Shaping a minibinder to fit peptidase S14

The site on this peptidase S14, from Alphaproteobacteria, poses a mixed chemical problem. An exposed strand offers backbone hydrogen bonds, while the nearby helices and loops place greasy side chains beside charged ones. A binder must cover this surface and pay for any polar group it takes out of water. All structures and binding effects here are model predictions, and experiments might show otherwise.

Target sequence: MVVELSTLGGDPEVARMMGEDIRFHSELSAERRFVFLGKAAIYSAGATFMSFFARGNRYLTRGTRLMIHERKLCKTLEINGPLTTCIASVKATLHEIEHSIAIQNEGFENLIAGSSVTMDEVLRRAPENWYLEAQEAKTLGLIEGVI

Starting binder, 70 residues: SVREVLRRYARAIRRAYRRGDYEGAVRLLHEALIYIYENVSPEDRRRITLRFAFGYDDDDDDFDFSITMR

Structure prediction before any mutation:
Amino acid sequence: MVVELSTLGGDPEVARMMGEDIRFHSELSAERRFVFLGKAAIYSAGATFMSFFARGNRYLTRGTRLMIHERKLCKTLEINGPLTTCIASVKATLHEIEHSIAIQNEGFENLIAGSSVTMDEVLRRAPENWYLEAQEAKTLGLIEGVI
Amino acid sequence: SVREVLRRYARAIRRAYRRGDYEGAVRLLHEALIYIYENVSPEDRRRITLRFAFGYDDDDDDFDFSITMR
Repeated sequence: MVVELSTLGGDPEVARMMGEDIRFHSELSAERRFVFLGKAAIYSAGATFMSFFARGNRYLTRGTRLMIHERKLCKTLEINGPLTTCIASVKATLHEIEHSIAIQNEGFENLIAGSSVTMDEVLRRAPENWYLEAQEAKTLGLIEGVI
Repeated sequence: SVREVLRRYARAIRRAYRRGDYEGAVRLLHEALIYIYENVSPEDRRRITLRFAFGYDDDDDDFDFSITMR
């Protein structure tokens, strides 16, 4: 079954939820194979979605660009109230950030599995937005082929 | 027919996403995949394409989704 995607981004949690459901079905049986085909742009959440497909089932069209970036958090903390409440609020925010980092790292591991890209390299380049042409992505082993 | 069922799923998924019911959209995707594996032959599954299009920015995200069988 072929899954076509084109996106400049999108909701990263929706991309992860849908990608995980695809992977769940593919892991139930070897006959349940999903082939990813990225078209035009596979940016951000699109790269996360692609990472749920087996590397050997990932394809991009010739003109497609892949972009990998670090997740961003925008949050305003109001620290106002009893001292123990203030501490709890800060700790809750820290736990949220730690959880988001863990999810991001899992996504990067899924993306680079079987490739020549290391976690150190993706962690270094993602904060500055890492753009890749389809052929570059193939050469690095992030995808199987260019169509 | 199978094509009619798949069209109904695709429509329901689009509607759920556009109203902000993201968990509902994912649940409907899961149900659609179950339907395909229970009711469509392995040969015909190769003719099924799922198409996703996500928008981005701080405006309303555009979302399009279709299921077609050739």

The binder's strand pairs with target Val2, Glu4 and Ser6, while its second helix lies against the target helix bearing Met18, Asp21 and His25. Each mutant is made from, and compared with, the best design so far, called the parent.

Relative to the parent, R45W strengthens the predicted association. Arg45, in the binder's third helix, only grazes target Met1 and Glu31. Trp45 rests against target Met1, Arg32 and Phe34 and hydrogen-bonds to the backbones of Met1 and Arg33. Its broad ring probably suits a patch made of methionine, phenylalanine and an arginine's hydrocarbon stem. This mutant becomes the parent.

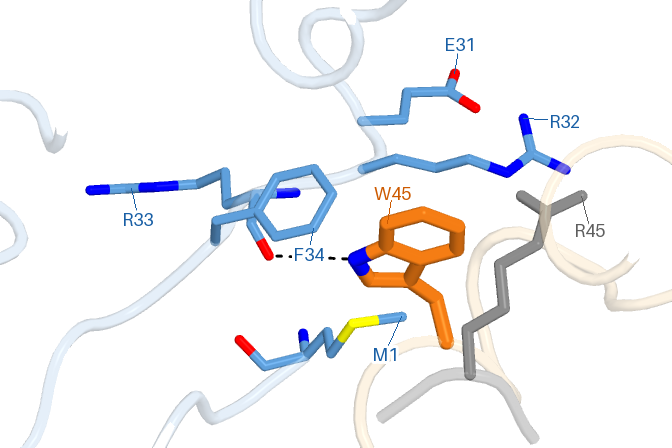
R45W, with the old side chain in gray, the new one in orange, and target Met1, Arg32 and Phe34 among the residues in blue. These views use one predicted model apiece and draw its polar contacts as dashes; the text counts only contacts that most of the models share.

The V26I mutant looks like neither a better nor a worse binder in the model. In the second helix, Val26 touches target Met17 and Met18, whereas Ile26 touches only Met17. The extra carbon apparently finds nothing useful to cover, and valine stays.

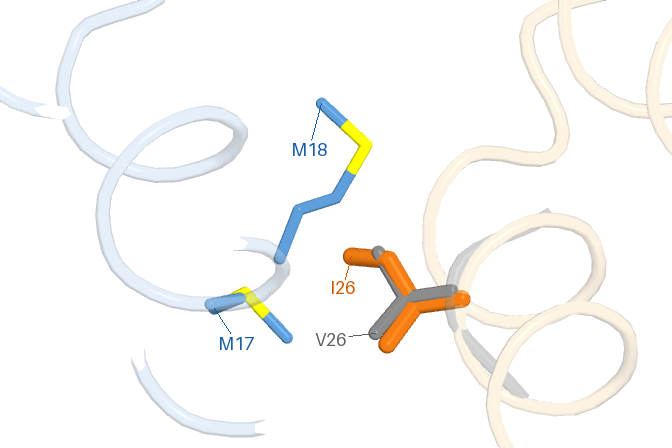
V26I beside target Met17 and Met18.

G55Y shows unchanged predicted binding. The binder's loop residue Gly55 skims the target from Thr7 to Gly10, and Tyr55 merely brushes Leu8. The added ring finds no seat, and neighboring binder Tyr56 loses its hold on target Ser6 and Thr7. Glycine is kept.

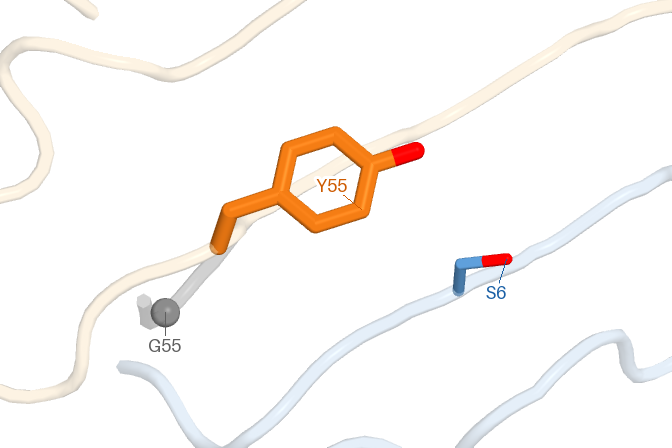
G55Y near target Ser6, with the old binder laid onto the new pose.

For F52R, the model expects binding to fall sharply. Phe52, on the binder's strand, nestles against target Val3, Leu5 and Met18, while its backbone pairs with Glu4 and Ser6. With arginine, the binder cannot be placed reliably. Burying a charge among these nonpolar side chains is the likely cost.

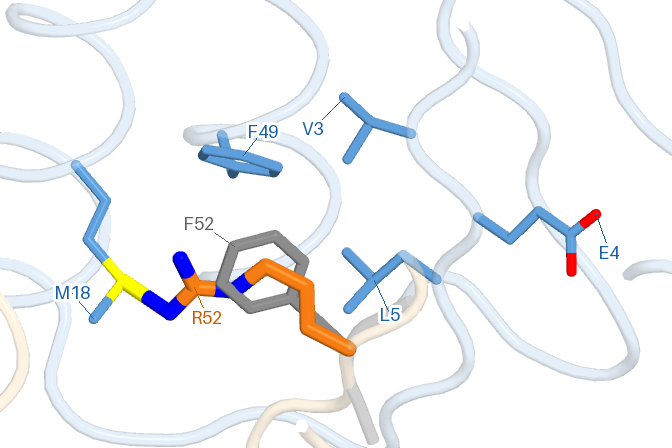
F52R amid target Val3, Leu5, Met18 and Phe49.

For F52Y, the computed verdict is unfavorable. Tyr52 keeps the phenylalanine's contacts and also reaches target Phe49, so the contacts alone do not explain the loss. Its hydroxyl may give up water without finding a partner in this oily pocket.

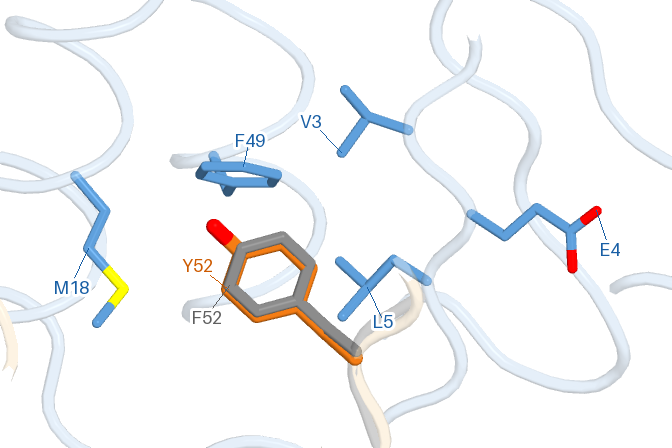
F52Y with target Val3, Leu5, Met18 and Phe49.

Once F52N is made, the predicted interaction is undermined. Asn52 keeps the backbone pairing with target Glu4 but loses that with Ser6, along with the contacts to Val3, Leu5 and Met18. A short, polar amide seems a poor filler here. Phe52 remains in the parent.

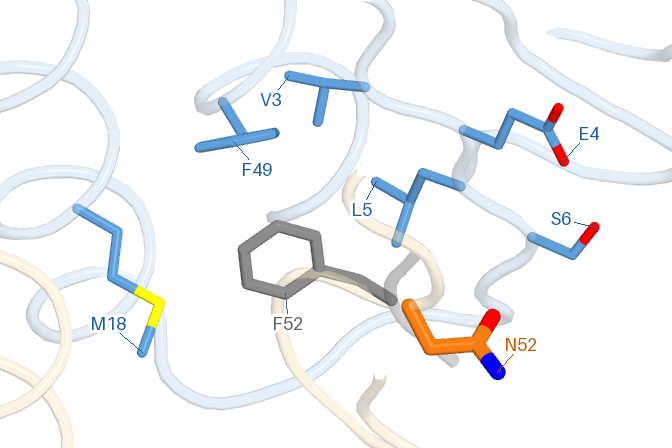
F52N beside the target strand from Val3 to Ser6, with Met18 and Phe49.

Compared with the parent, L50H greatly weakens the predicted association. Leu50, on the same face of the binder's strand, lies against target Met1 and Val3 and pairs through its backbone with Val2 and Glu4. The histidine mutant yields no trustworthy complex. A polar ring is probably ill suited to this greasy spot, and leucine stays.

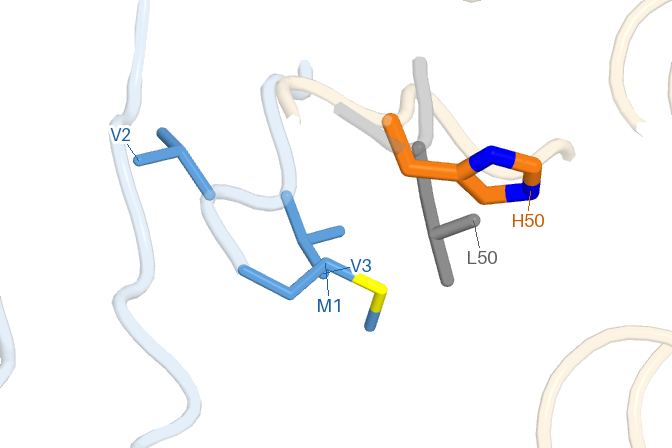
L50H next to target Met1, Val2 and Val3.

L33A looks like a worse binder in the model. Leu33 reaches from the second helix to target Met1, His25 and Phe34, but Ala33 makes no lasting contact. Binder His30 also loses some of its grip on target Asp21 and His25. A lone methyl group presumably leaves a gap, and the mutation is dropped.

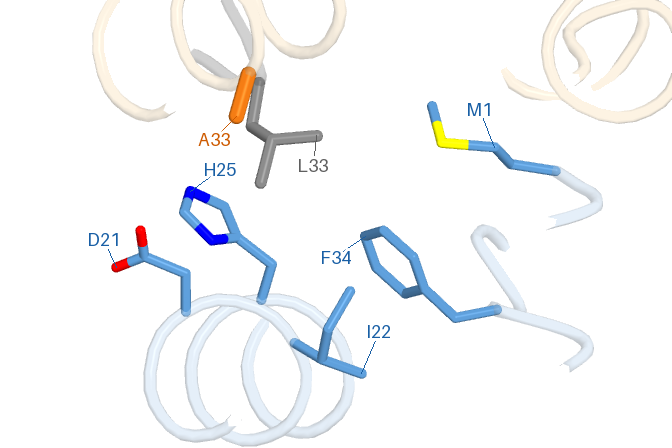
L33A facing target Met1, His25 and Phe34.

W45K shows poorer predicted binding. Lys45 gives up the tryptophan's hydrogen bonds and its contacts with target Arg32 and Phe34, and hardly reaches Met1. Binder Val40 and Pro42 also let go of target Arg32. Like the original arginine, a flexible, positive side chain seems a poor substitute for the ring, so Trp45 stays.

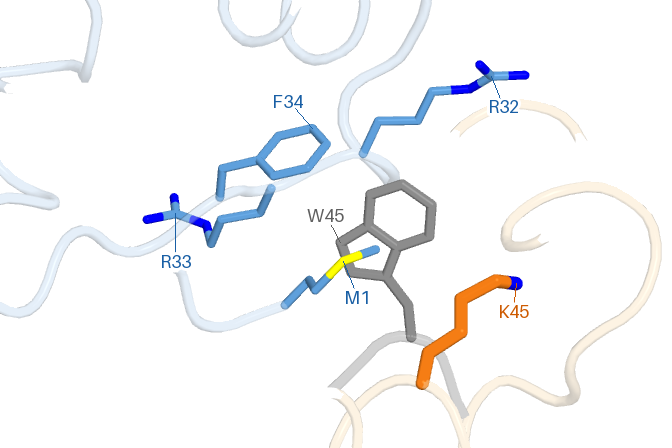
W45K near target Met1, Arg32, Arg33 and Phe34.

For L33F, the model expects binding to hold. Phe33 keeps the leucine's contacts with target Met1, His25 and Phe34 and adds Asp21 and Ile22. Together with the alanine result, this suggests that the position needs nonpolar bulk but that leucine supplies enough. The parent is unchanged.

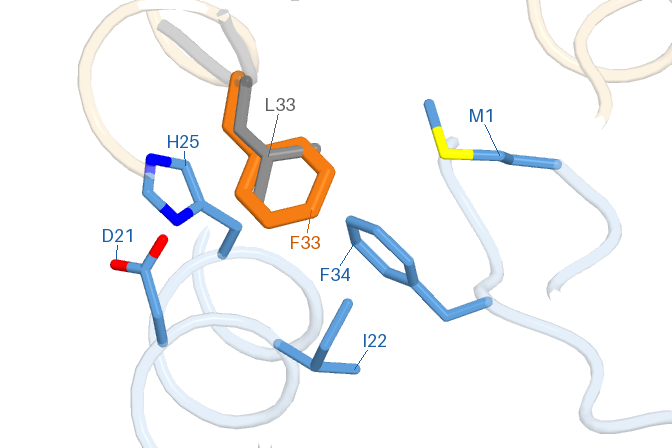
L33F among target Met1, Asp21, Ile22, His25 and Phe34.

Looking at P42Y, the predicted verdict is neutral. Pro42, in the binder's third helix, leans on target Arg32, and Tyr42 touches both Arg32 and Glu31. Extra contact with a charged loop may be worth little, and proline is retained.

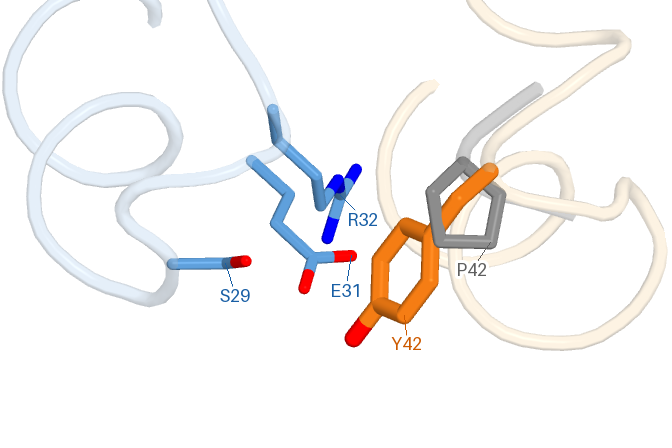
P42Y beside target Ser29, Glu31 and Arg32.

With F52L, the modelled interaction is preserved. Leu52 still meets target Val3 and trades Leu5 and Met18 for Phe49, though its backbone bond to Ser6 is lost. The pocket apparently needs no aromatic ring, provided its occupant is nonpolar. With no gain, the parent stands.

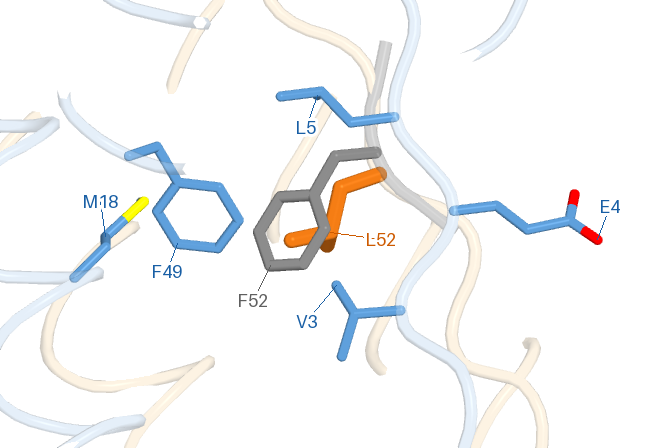
F52L with target Val3, Leu5, Met18 and Phe49.

Relative to the parent, F52I strengthens the predicted association. Ile52 sits against target Leu5 and Phe49, releases Val3 and Met18, and keeps the backbone pairing with both Glu4 and Ser6. Binder Phe54 and Tyr56 lose hydrogen bonds to the target, so the gain is not a matter of more contacts. Isoleucine is nonpolar and branches at its beta carbon, which favors strand geometry and may explain its edge over leucine. This mutant becomes the parent.

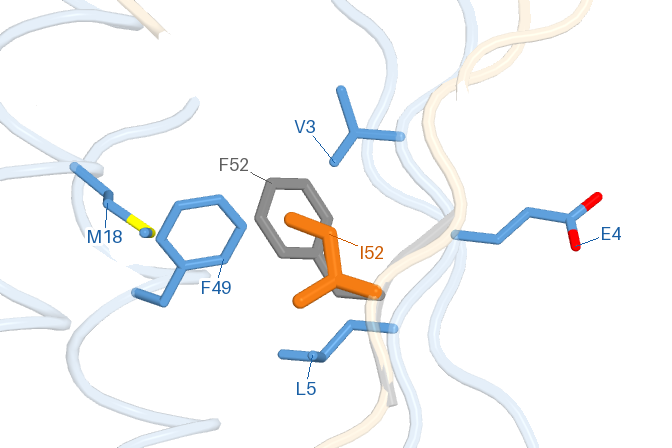
F52I with target Val3, Leu5, Met18 and Phe49.

The F54W mutant looks like a better binder in the model. At the end of the binder's strand, Phe54 touches target Thr7 and pairs with the Ser6 backbone. Trp54 keeps both, extends to target Leu5, Ala15 and Phe49, and restores a backbone hydrogen bond to Thr7. The larger ring probably fills nonpolar space between the target's strand and helices. It is carried forward.

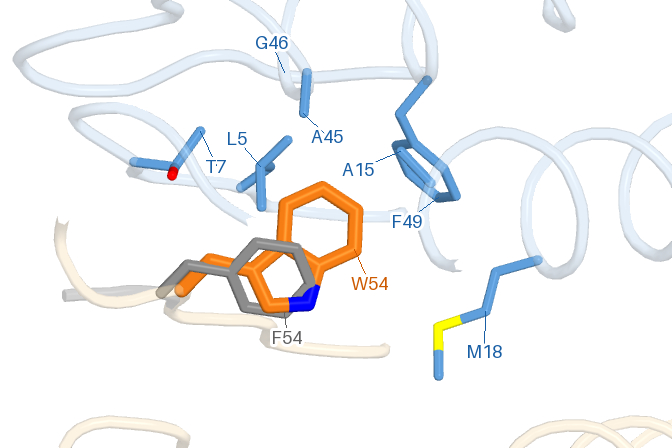
F54W among target Leu5, Thr7, Ala15, Met18 and Phe49.

L29F+Y37F+L50I shows better predicted binding. In the second helix, Leu29 touches only target Met18, while Phe29 also covers Asp21 and Ile22. Phe37 loses the tyrosine's hydrogen bond to the target His25 backbone, but stays against His25 and Arg32 and adds Leu28 and Ser29. On the strand, Ile50 repeats the leucine's contacts. Wider nonpolar coverage and another strand-favoring residue could both help, but no mutant separates these effects. All three mutations enter the parent.

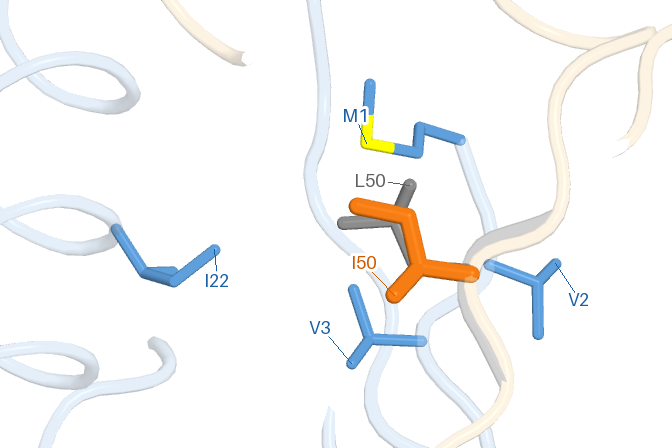
L50I, one of the three mutations, beside target Met1, Val2, Val3 and Ile22.

For L33I+I36T+F37W, all in the second helix, the model expects binding to hold. Leu33 in this parent touches target Asp21, whereas Ile33 meets His25 and Phe34. Thr36 touches target Met1 just as Ile36 does. Trp37 keeps the phenylalanine's contacts and adds a backbone hydrogen bond to target Arg32. The changes may each be minor or may cancel, and none is adopted.

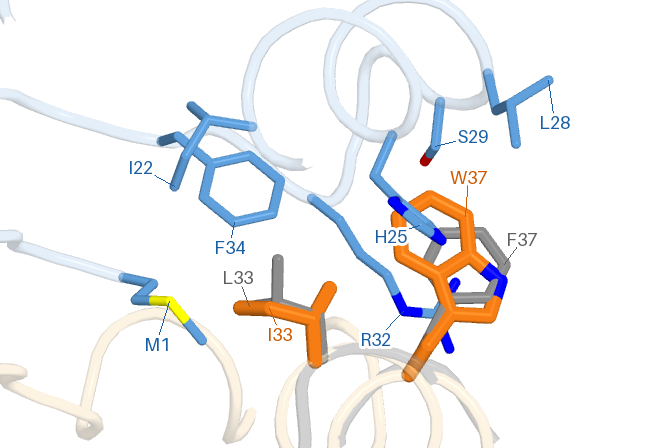
F37W and L33I near target Met1, His25, Leu28, Ser29, Arg32 and Phe34.

The best design overall carries L29F+Y37F+R45W+L50I+F52I+F54W. It is predicted to bind far better than the starting binder, with a confidently modelled interface.

Final binder: SVREVLRRYARAIRRAYRRGDYEGAVRLFHEALIYIFENVSPEDWRRITIRIAWGYDDDDDDFDFSITMR

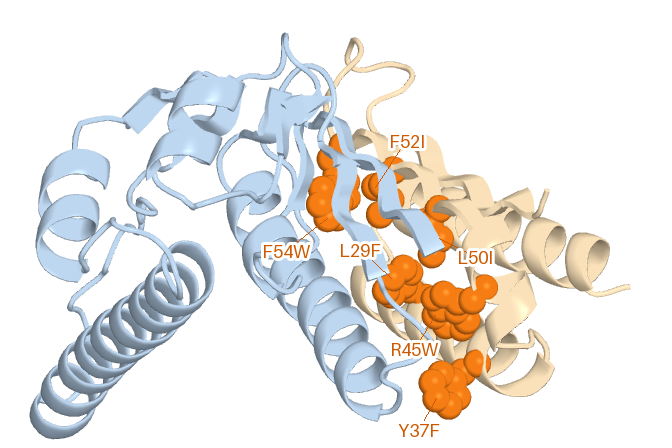
The final complex, with the target in pale blue, the binder in pale orange, and side chains that differ from the start as orange spheres.

The predictions favor a binder strand that pairs with the target backbone from Val2 to Leu8 and presents nonpolar side chains at binder positions 50, 52 and 54. Leucine or isoleucine serves at 50, isoleucine does best of those tried at 52, and tryptophan at 54 reaches target Leu5, Ala15 and Phe49. At the strand's other end, binder Trp45 covers target Met1, Arg32 and Phe34. The second helix suits a leucine-sized or larger nonpolar residue at 33 and, in the best design, uses Phe29 and Phe37 to cover the target from Met18 to Arg32. Binder His30 and Arg51 supply polar links to target Asp21 and Glu4, though neither is tested by mutation.

The predictions argue against polar or charged side chains at binder positions 50 and 52, even a tyrosine at 52, against lysine or arginine at 45, and against shrinking 33 to alanine. The larger residues tried at 26, 42 and 55 bring no expected gain.